Which side chains suit the Met29 face of a Myxococcales YCII-related domain protein? A nanobody worked through mutation by mutation

Met29 is the residue I'd look at first on this target, a YCII-related domain-containing protein from a Myxococcales bacterium. It sits on a helix with Met33 nearby in sequence, and Met19 and Pro51 join it in the site to give a greasy surface. Charged residues lie around that patch: Arg26, Glu40 and Asp53. A binder here has to satisfy both characters.

Everything below, structures and binding outcomes alike, was predicted by computer and not measured, so whether any of these designs really binds is unknown.

Target sequence: MADFMFLYRASAEANQRAMGTPEAARASMQAFMTWIQELERKGHVKDYGQPLDRAGKVVRGPGVATDGPFTELKDLVLGFTLIQAESLEEAARLAEGCPMLQGEASVEVRPIAQANY

The binder is a nanobody, numbered sequentially along the chain shown and not by an antibody scheme. Starting binder: EVQLLESGGGLVQAGDSLRLSCAASGRLFGMFDMGWFRQAPGKEREFVAAISRSDESTYYADSVKGRFTISRDNAKNTVYLQMNSLKPEDTAIYYCAAGFTRGDNLEDFEKYVMYWGQGTQVTVSS

Backbone model:
């Protein structure tokens, strides 16, 4: 088993469509929770992660910080989950079930660097 | 599937205190805003209190401000409602709820509730 980060990404417009009313937000979150709980039942979830707020800053050095370039980027990181799987290929297959993919969202799957001992 | 189980209800006298607990199943507790609602006989269910998943900020109905305190213990997957200075009009079935609001706006919590508990009866006699 190795560890992988799922990074959930969408444009501001896609996120507004999925989450912009209470009804849409509840339906989207219920679908997501159903999917992630199935992954947990199969032993793949290490940490459910957290949703991320749209607000942010980009810091490039001491005293060098700007509000995030969210208007310049079409794609925001909306949240993350920590997953365990046998390989990157398996982790990517697990991500294919994510209901956010039915919108204009994506799941970026990144291996966690292992410590060398 | 999140299961919510309330406890701590009962019969008390006006002026007494009670503490309600709500145990959540599973590892998802930390992802939810949590809250309490109540339903008196013949009335609609009404909001009582909510607590944020992220910073434990709270929001209360005006009728309970200063008397009720909501809190959470993420290590125990439990949310609490401390009810002080109870009045007969506090008599109701109390429901635990879990939801996922947008941003910091607990004022709208009811619209975002995804899971409900079965309820626990609180009866306050005069």
């Amino acid at each position: 088993m190795a560890d992988f980060m799922f990074l959930y990404r969408a444009s501001a417009e896609a996120n507004q469509r999925a989450m912009g009313t209470p009804e849409a937000a509840r339906a989207s979150m219920q679908a997501f929770m159903t999917w992630i709980q199935e992954l947990e039942r199969k032993g793949h979830v290490k940490d459910y992660g957290q949703p991320l707020d749209r607000a942010g800053k980009v810091v490039r050095g001491p005293g060098v910080a700007t509000d995030g370039p969210f208007t310049e980027l079409k794609d925001l990181v909306l949240g993350f989950t920590l997953i365990q799987a046998e390989s990157l290929e398996e982790a990517a297959r697990l991500a294919e079930g994510c209901p956010m993919l039915q919108g204009e969202a994506s799941v970026e799957v990144r291996p966690i660097a292992q410590a060398n001992y | 599937e999140v299961q919510l189980l309330e406890s701590g209800g009962g019969l008390v006298q006006a002026g007494d205190s009670l503490r309600l607990s709500c145990a959540a199943s599973g590892r998802l507790f930390g992802m939810f805003d949590m809250g309490w609602f109540r339903q008196a006989p013949g009335k609609e269910r009404e909001f009582v209190a909510a607590i944020s998943r992220s910073d434990e900020s709270t929001y209360y109905a005006d009728s309970v401000k200063g008397r009720f305190t909501i809190s959470r213990d993420n290590a125990k997957n439990t949310v609490y409602l401390q009810m002080n200075s109870l009045k007969p009009e506090d008599t109701a079935i109390y429901y635990c709820a879990a939801g996922f609001t947008r941003g910091d706006n607990l004022e709208d919590f009811e619209k975002y509730v995804m899971y409900w508990g079965q309820g626990t009866q609180v009866t306050v006699s005069s």

In the starting model, CDR1 of the binder put Leu28, Met31 and Phe32 against target Met33, while binder Arg27 formed a salt bridge with target Glu40. From CDR3, Phe100 covered target Met19, Met29 and Pro51, and Tyr112 sat against target Pro22 and Ala25. Each variant below is compared with the baseline, meaning the best design up to that point.

The first variant carried L28F and M31F, both in CDR1. The entry for this pair lists its predicted effect on binding as favorable, by a plain margin, and both mutations went into the baseline. Leu28 had touched target Met33, Gln37 and Tyr48; Phe28 kept those and added Ile36. Met31 had touched Met33 and Tyr48, while Phe31 reached Met29, Phe32, Tyr48, Gly49 and Pro51. The larger aromatic side chains probably covered more of the greasy surface, though the two weren't separated.

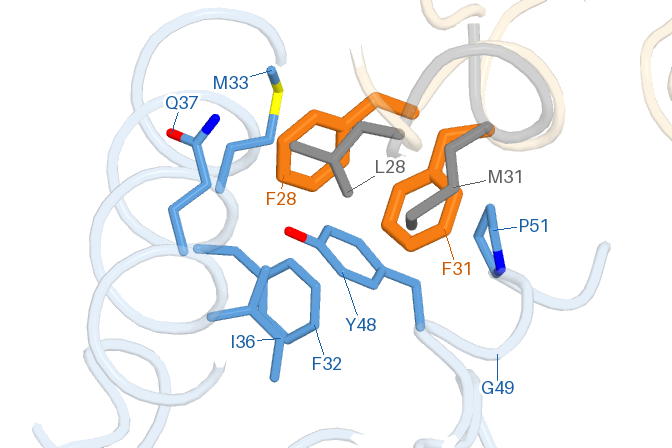
Close-up of M31F and L28F, with the old side chains gray, the new ones orange and target residues Phe32, Met33, Ile36, Gln37, Tyr48, Gly49 and Pro51 blue. In every panel, a dashed line is a polar contact in that particular model; the description keeps to bonds found in a majority of the models.

Next came R102Y and M114Q, both in CDR3. If you made these two changes in this binder, predicted binding to the target went up clearly, and both were carried forward. Arg102 had only leaned on target Met19. Tyr102 kept that contact, added Gly20 and Arg54, and hydrogen-bonded to Gln16. Gln114 gave up Met114's contacts with target Met29 and Gln30 but hydrogen-bonded to the backbone of Arg26. Polar groups that could also make hydrogen bonds may have suited this edge of the site.

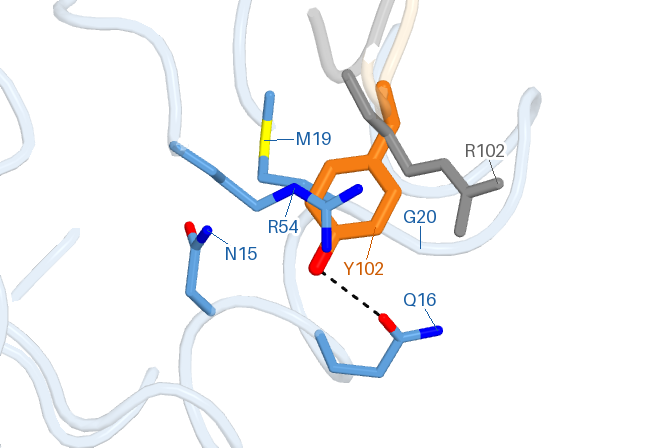
Close-up of R102Y beside target residues Asn15, Gln16, Met19, Gly20 and Arg54.

The next variant combined R53P in CDR2 with F100P in CDR3. We'd expect its binding to be far weaker than the baseline's, so the baseline was unchanged. Arg53 had formed a salt bridge with target Asp53, and Pro53 made no lasting contact. Pro100 kept Met29 but traded Met19 and Pro51 for Ala25 and Arg26. Losing a positive charge opposite an acid is a likely part of the cost, but the pair can't be split.

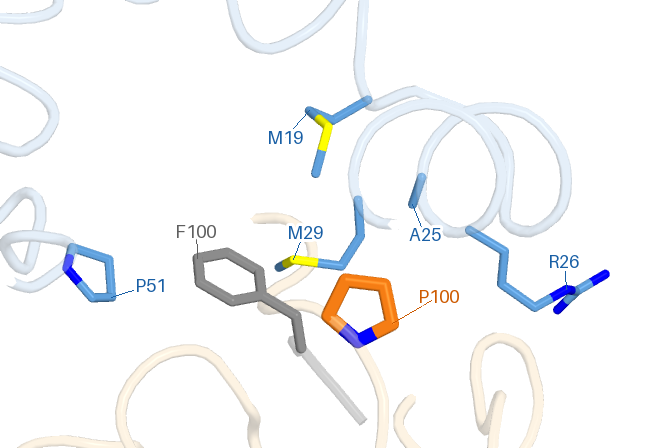
Close-up of F100P with target residues Met19, Ala25, Arg26, Met29 and Pro51.

Then R27G in CDR1 was paired with Y102N in CDR3. For the binder in complex with the target, this was predicted to be an affinity-reducing change of plain size, and neither mutation was kept. Arg27 had bridged to target Glu40 and rested on Tyr48; Gly27 had no side chain to do either, leaving a faint contact with Tyr48. Asn102 held on to Met19 only, losing Gln16, Gly20 and Arg54. Both positions lost reach, probably because both side chains became smaller.

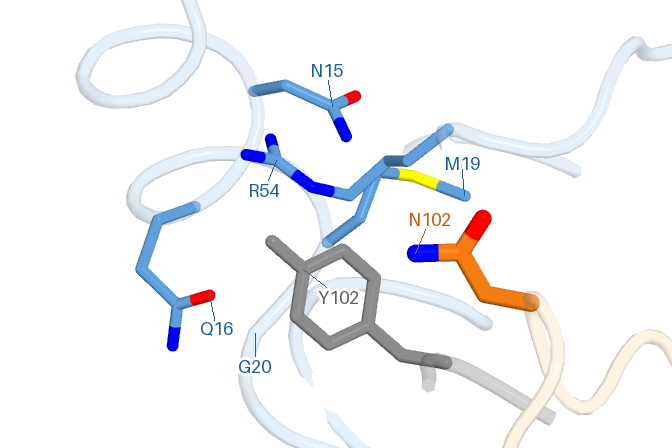
Close-up of Y102N with target residues Asn15, Gln16, Met19, Gly20 and Arg54.

F28I in CDR1 and S54H in CDR2 were tried together. With them, the overall complex seemed more loosely bound in the prediction, by a plain margin, and the baseline stood. Ile28 kept target Met33 and Tyr48 but lost Gln37. Ser54 had hydrogen-bonded to target Asp53, whereas His54 only grazed Asp53 and Pro51. The salt bridge from binder Arg53 to Asp53 also disappeared. Less aromatic surface at 28 may have contributed, alongside the weaker hold on Asp53.

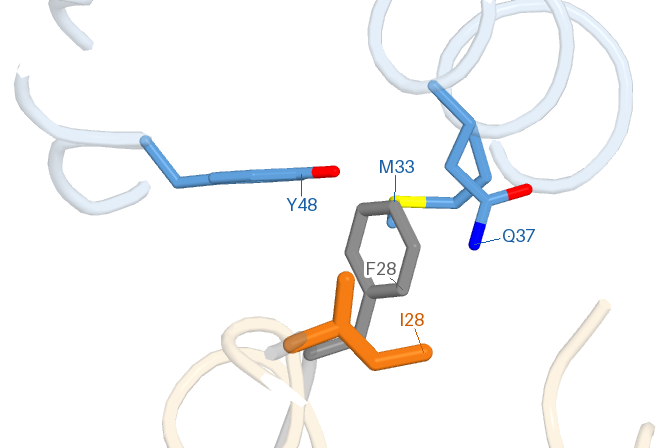
Close-up of F28I with target residues Met33, Gln37 and Tyr48.

Another variant joined G30Y in CDR1 to K111L in CDR3. When these were introduced, the complex with the target was predicted to be about the same, and the baseline was left alone. Gly30 had made only slight contact with target Gln50; Tyr30 rested on it properly and hydrogen-bonded to the backbone of Gly49. Leu111 kept both of Lys111's interactions, contact with Pro22 and a hydrogen bond from its own backbone to Arg26. The contacts don't say why the additions at 30 brought no gain.

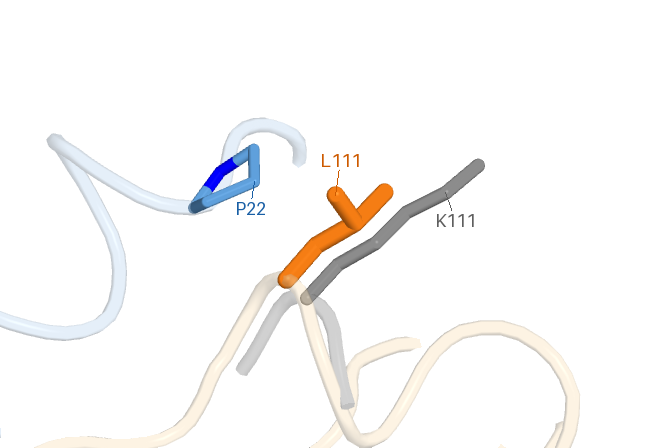
Close-up of K111L next to target residue Pro22.

R53K in CDR2 was combined with Y115V in CDR3. The entry for this pair lists its predicted effect on binding as strongly unfavorable, so neither was adopted. Lys53 kept the positive charge but not the salt bridge with target Asp53, settling on Pro51 instead. Tyr115 had hydrogen-bonded to target Gln30 and touched Met33; Val115 held nothing steadily. Valine is smaller and has no polar group, which probably explains the loss at 115, though not how much of the total drop it caused.

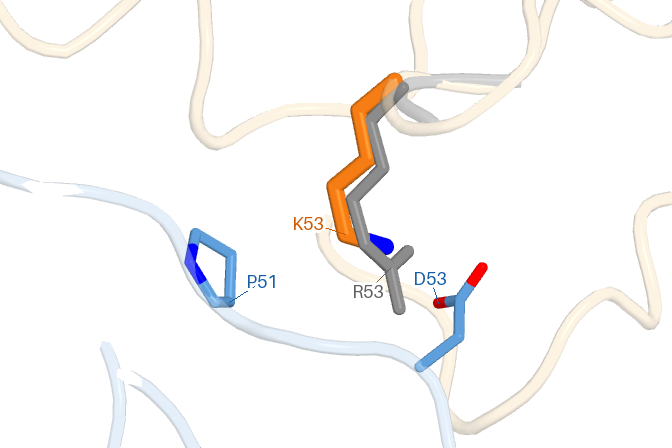
Close-up of R53K with target residues Pro51 and Asp53.

The next pair was F28V in CDR1 and Y112F in CDR3. If you made both in this binder, predicted binding to the target went down by a large margin, and the baseline stayed put. Val28, like Ile28 before it, kept target Met33 and Tyr48 but not Gln37. Phe112 held the same three neighbors as Tyr112: Thr21, Pro22 and Ala25. Elsewhere, binder Gln114 lost its hydrogen bond to the backbone of Arg26. The smaller side chain at 28 may have hurt, but the direct contacts don't account for so large a drop.

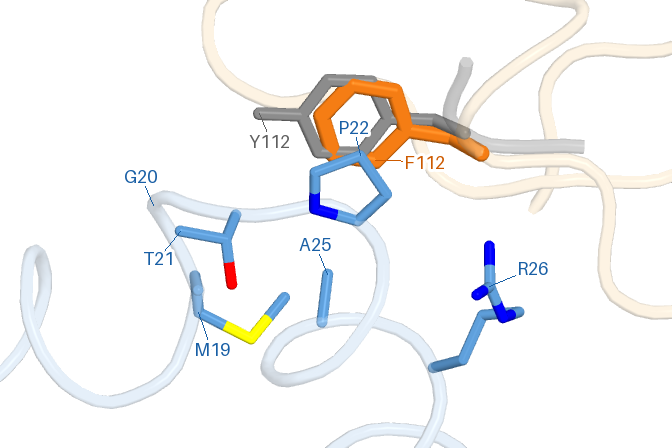
Close-up of Y112F with target residues Met19, Gly20, Thr21, Pro22, Ala25 and Arg26.

F28L, restoring the starting residue in CDR1, was tested with Y112R in CDR3. For this variant, we'd expect binding to be far weaker than the baseline's, and nothing was carried forward. The model didn't settle on a trustworthy arrangement, so there are no new contacts to read for either residue. One plausible reason is that a charged, non-aromatic side chain was a poor replacement for the tyrosine against Pro22 and Ala25.

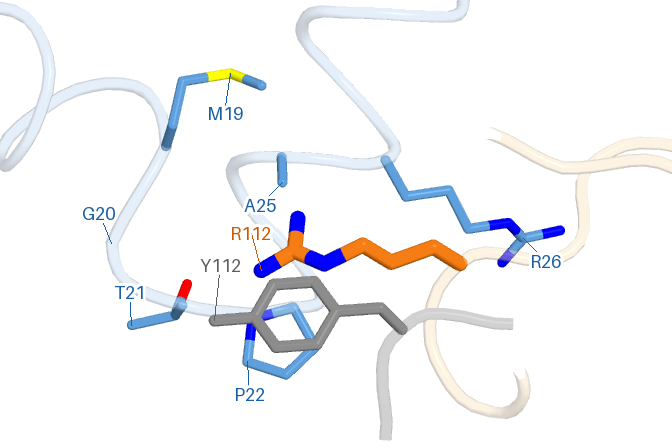
Close-up of Y112R with target residues Met19, Gly20, Thr21, Pro22, Ala25 and Arg26.

G30L in CDR1 then went in with Y112P in CDR3. For the binder in complex with the target, this was predicted to be a strongly affinity-reducing change, and the baseline didn't move. Leu30 gained a firmer contact with target Gln50. Pro112 kept only light touches on Pro22 and Arg26, and binder Tyr102 swapped Gln16 for Asn15. Proline is smaller than tyrosine and not aromatic, so the lost coverage at 112 is a reasonable suspect, without clearing Leu30.

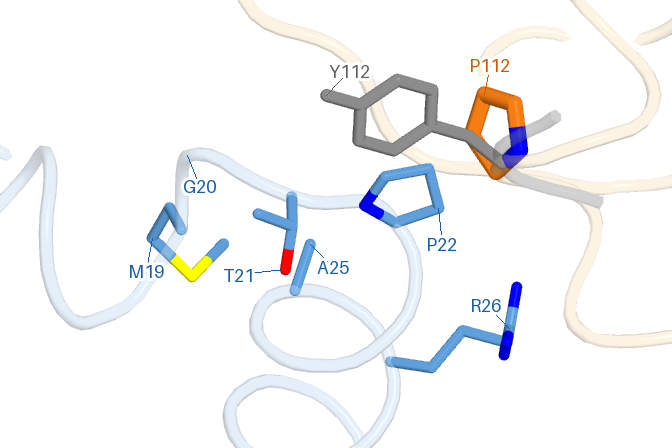
Close-up of Y112P with target residues Met19, Gly20, Thr21, Pro22, Ala25 and Arg26.

E56G in CDR2 was paired with Y102G in CDR3. With these, the overall complex seemed more loosely bound by a plain margin, again as a prediction, and both were dropped. Residue 56 had no steady contact with the target before or after. Gly102, by contrast, lost Tyr102's hold on Gln16, Met19, Gly20 and Arg54 and was left with a passing touch on Asp53. The missing side chain at 102 is the likelier cause.

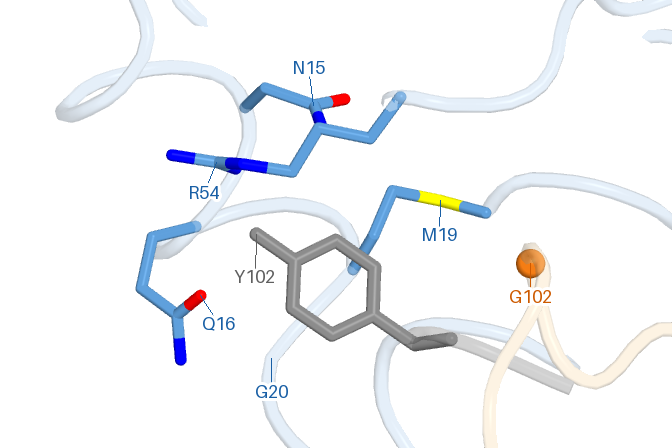
Close-up of Y102G with target residues Asn15, Gln16, Met19, Gly20 and Arg54.

S54K in CDR2 and Y112D in CDR3 came next. When they were introduced, the complex with the target was predicted to be much weaker, and the baseline held. Asp112 formed a salt bridge with target Arg26, but gave up Thr21, Pro22 and Ala25. Lys54 lost Ser54's hydrogen bond to Asp53. The whole binder also shifted, and binder Arg27 let go of Glu40. The new charge pair evidently didn't make up for these losses in the model.

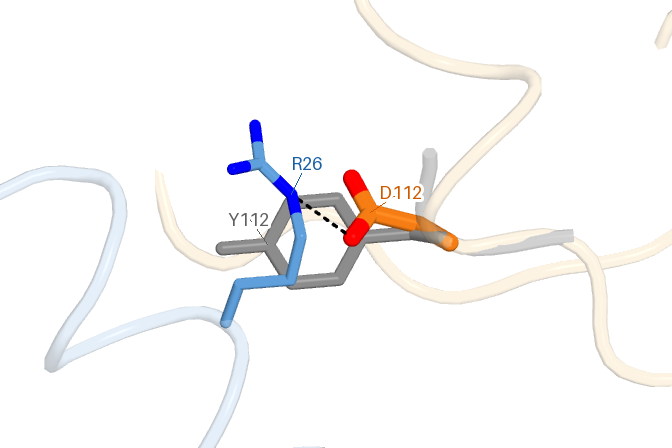
Close-up of Y112D near target residue Arg26, with the old binder laid onto the new pose.

F100A and K111D, both in CDR3, formed the next variant. The entry for this pair lists its predicted effect on binding as null, or close to it, so the baseline wasn't replaced. Ala100 kept target Met29 but lost Met19 and Pro51. Asp111 kept contact with Pro22 and the backbone hydrogen bond to Arg26. Binder Arg53 also lost its salt bridge with Asp53. The contacts alone would have suggested a drop, and they don't explain why none was predicted.

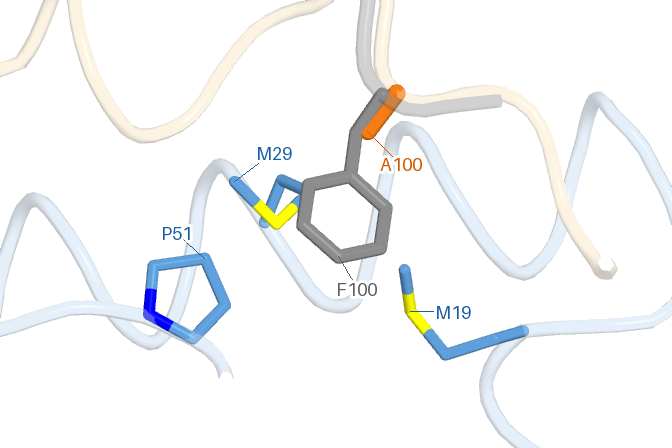
Close-up of F100A with target residues Met19, Met29 and Pro51.

F32Y in CDR1 was joined by Y115R in CDR3. If you made these in this binder, predicted binding to the target went down sharply, and neither was kept. Tyr32 stayed on target Met33 but lost Met29. Arg115 dropped Tyr115's hydrogen bond to Gln30 and its contact with Met33, and both binder Lys111 and Gln114 lost their hydrogen bonds to Arg26. Added polarity at 32 and a charge at 115 may both have suited the neighboring methionines poorly.

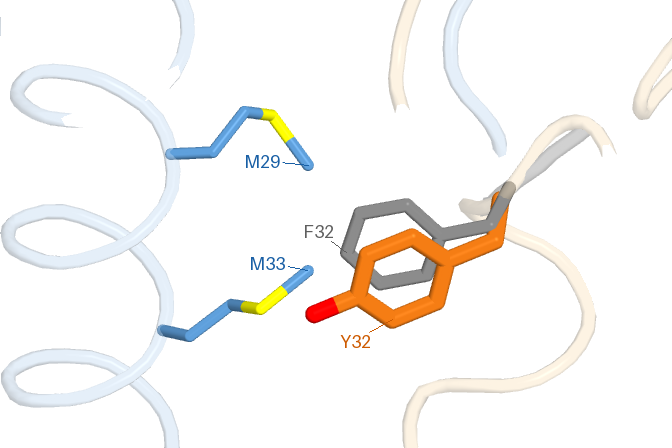
Close-up of F32Y with target residues Met29 and Met33.

The next variant replaced two glycines: G30P in CDR1 and G99A in CDR3. We'd expect its binding to be stronger than the baseline's, by a plain margin, and both mutations were carried forward. Pro30 still only brushed target Gln50, and residue 99 had no steady contact before or after. Binder Val113 gained a backbone hydrogen bond to Arg26, while Tyr102 lost its hydrogen bond to Gln16 and Lys111 its contact with Pro22. That mixed exchange doesn't explain the gain.

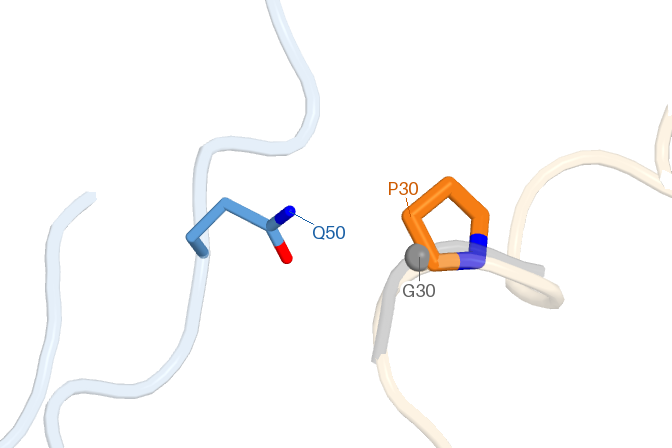
Close-up of G30P beside target residue Gln50.

On that updated baseline, P30Q in CDR1 was tried with F100D in CDR3. For the binder in complex with the target, this was predicted to be a strongly affinity-reducing change, and it was left out. Gln30 gained contact with target Gln50 and a hydrogen bond to the backbone of Gly49. Asp100 kept Met29 but lost Met19 and Pro51, and binder Arg53 lost its salt bridge with Asp53. A negative charge on a greasy patch is the probable problem.

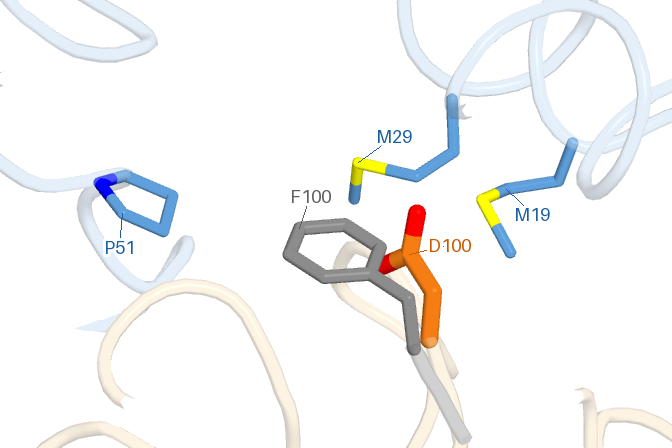
Close-up of F100D with target residues Met19, Met29 and Pro51.

Y112F returned, this time with Q114L, both in CDR3. With them, the overall complex seemed far more loosely bound in the prediction, and the baseline remained. Tyr112 now hydrogen-bonded to the backbone of target Gly20; Phe112 couldn't, though it kept Thr21, Pro22 and Ala25. Leu114 added Met29 but lost Gln114's hydrogen bond to the backbone of Arg26. Each mutation removed a polar group that had been in use, which likely mattered.

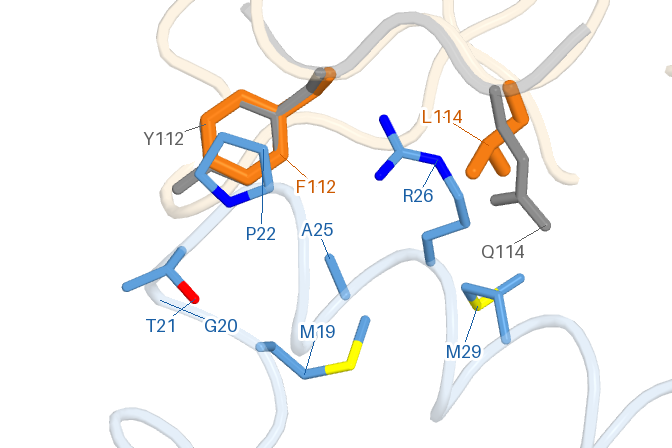
Close-up of Y112F and Q114L with target residues Met19, Gly20, Thr21, Pro22, Ala25, Arg26 and Met29.

F31H in CDR1 and Y112W in CDR3 were also tested together. When they were introduced, the complex with the target was predicted to be weaker, by a plain margin, and neither was adopted. His31 hydrogen-bonded to the backbone of target Gly49 and kept Pro51, but lost contact with Met29 and Tyr48. Trp112 covered Gly20, Thr21, Pro22 and Ala25 without Tyr112's hydrogen bond to Gly20. Histidine's smaller, more polar ring may have suited the Met29 side less well than phenylalanine.

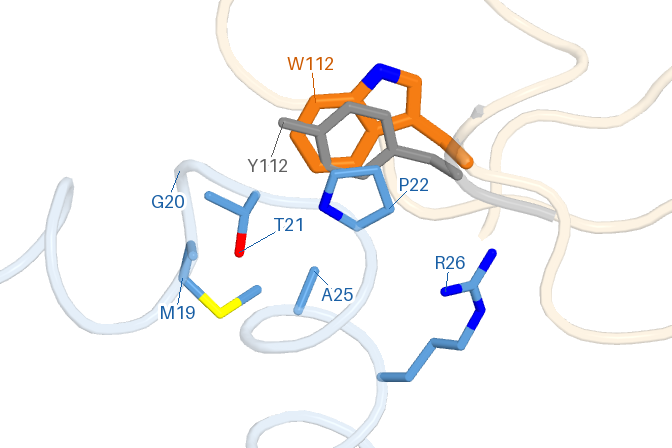
Close-up of Y112W with target residues Met19, Gly20, Thr21, Pro22, Ala25 and Arg26.

That leaves the variant with G30P and G99A as the overall best. It carries L28F, G30P, M31F, G99A, R102Y and M114Q, and was predicted to bind far better than the starting design. Best design: EVQLLESGGGLVQAGDSLRLSCAASGRFFPFFDMGWFRQAPGKEREFVAAISRSDESTYYADSVKGRFTISRDNAKNTVYLQMNSLKPEDTAIYYCAAAFTYGDNLEDFEKYVQYWGQGTQVTVSS

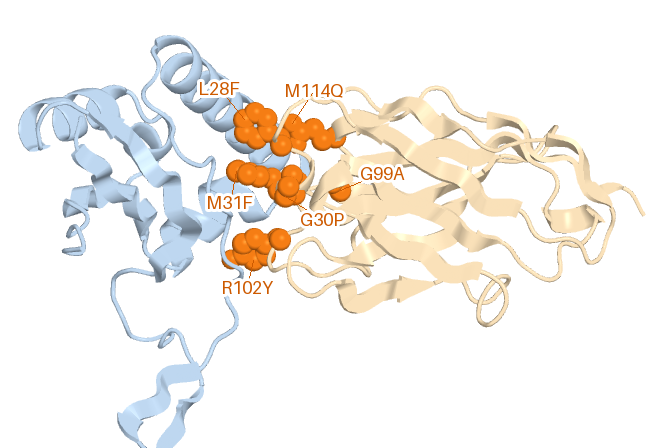
The whole final complex, target pale blue and binder pale orange, with the side chains that differ from the start as orange spheres.

So what does this target want from a binder? Every variant changed two positions at once, so treat what follows as what the predictions favor, not as proven rules for single residues.

For the greasy surface around Met29 and Met33, they favor aromatic side chains from CDR1. Phe28 and Phe31 arrived together with a gain, and the variants with Ile, Val or Leu at 28, or His at 31, all fared worse. Phe32 belongs to the same group, and its one replacement, Tyr, was in a losing pair. Position 100 is less clear: Phe covers Met19, Met29 and Pro51, yet Ala came out about even in its pair. Pro and Asp there sat in much weaker variants, and I'd particularly avoid the acid.

At 112, keep tyrosine. Phe, Arg, Pro, Asp and Trp all appeared in weaker variants, which fits a need for both an aromatic ring over Pro22 and Ala25 and a polar group near Gly20. Tyr102 also looks useful for its broad contact around Met19, since Asn and Gly there were in weaker pairs. Gln114 suits the backbone of Arg26 better than Leu did, and Tyr115 suits Gln30 better than Val or Arg, with the same caveat about pairs.

For the charged rim, the predictions favor Arg27 facing Glu40, and Arg53 with Ser54 facing Asp53. Lys or Pro at 53 and His or Lys at 54 all came in weaker pairs. The Arg53 salt bridge was also lost in the near-neutral F100A and K111D variant, however, so it may not be decisive alone. Avoid adding acids near Asp53; binder Asp104 already sits close to it in the best model, an unfavorable like-charge pairing that no variant addressed.

Position 111 seems tolerant, as both Leu and Asp came out about even in their pairs, with the backbone hydrogen bond to Arg26 intact. At position 30, extra contact with Gln50 or Gly49 brought no predicted gain in any pair, while Pro, which added none, was part of a better one. More contacts did not reliably mean better predicted binding here.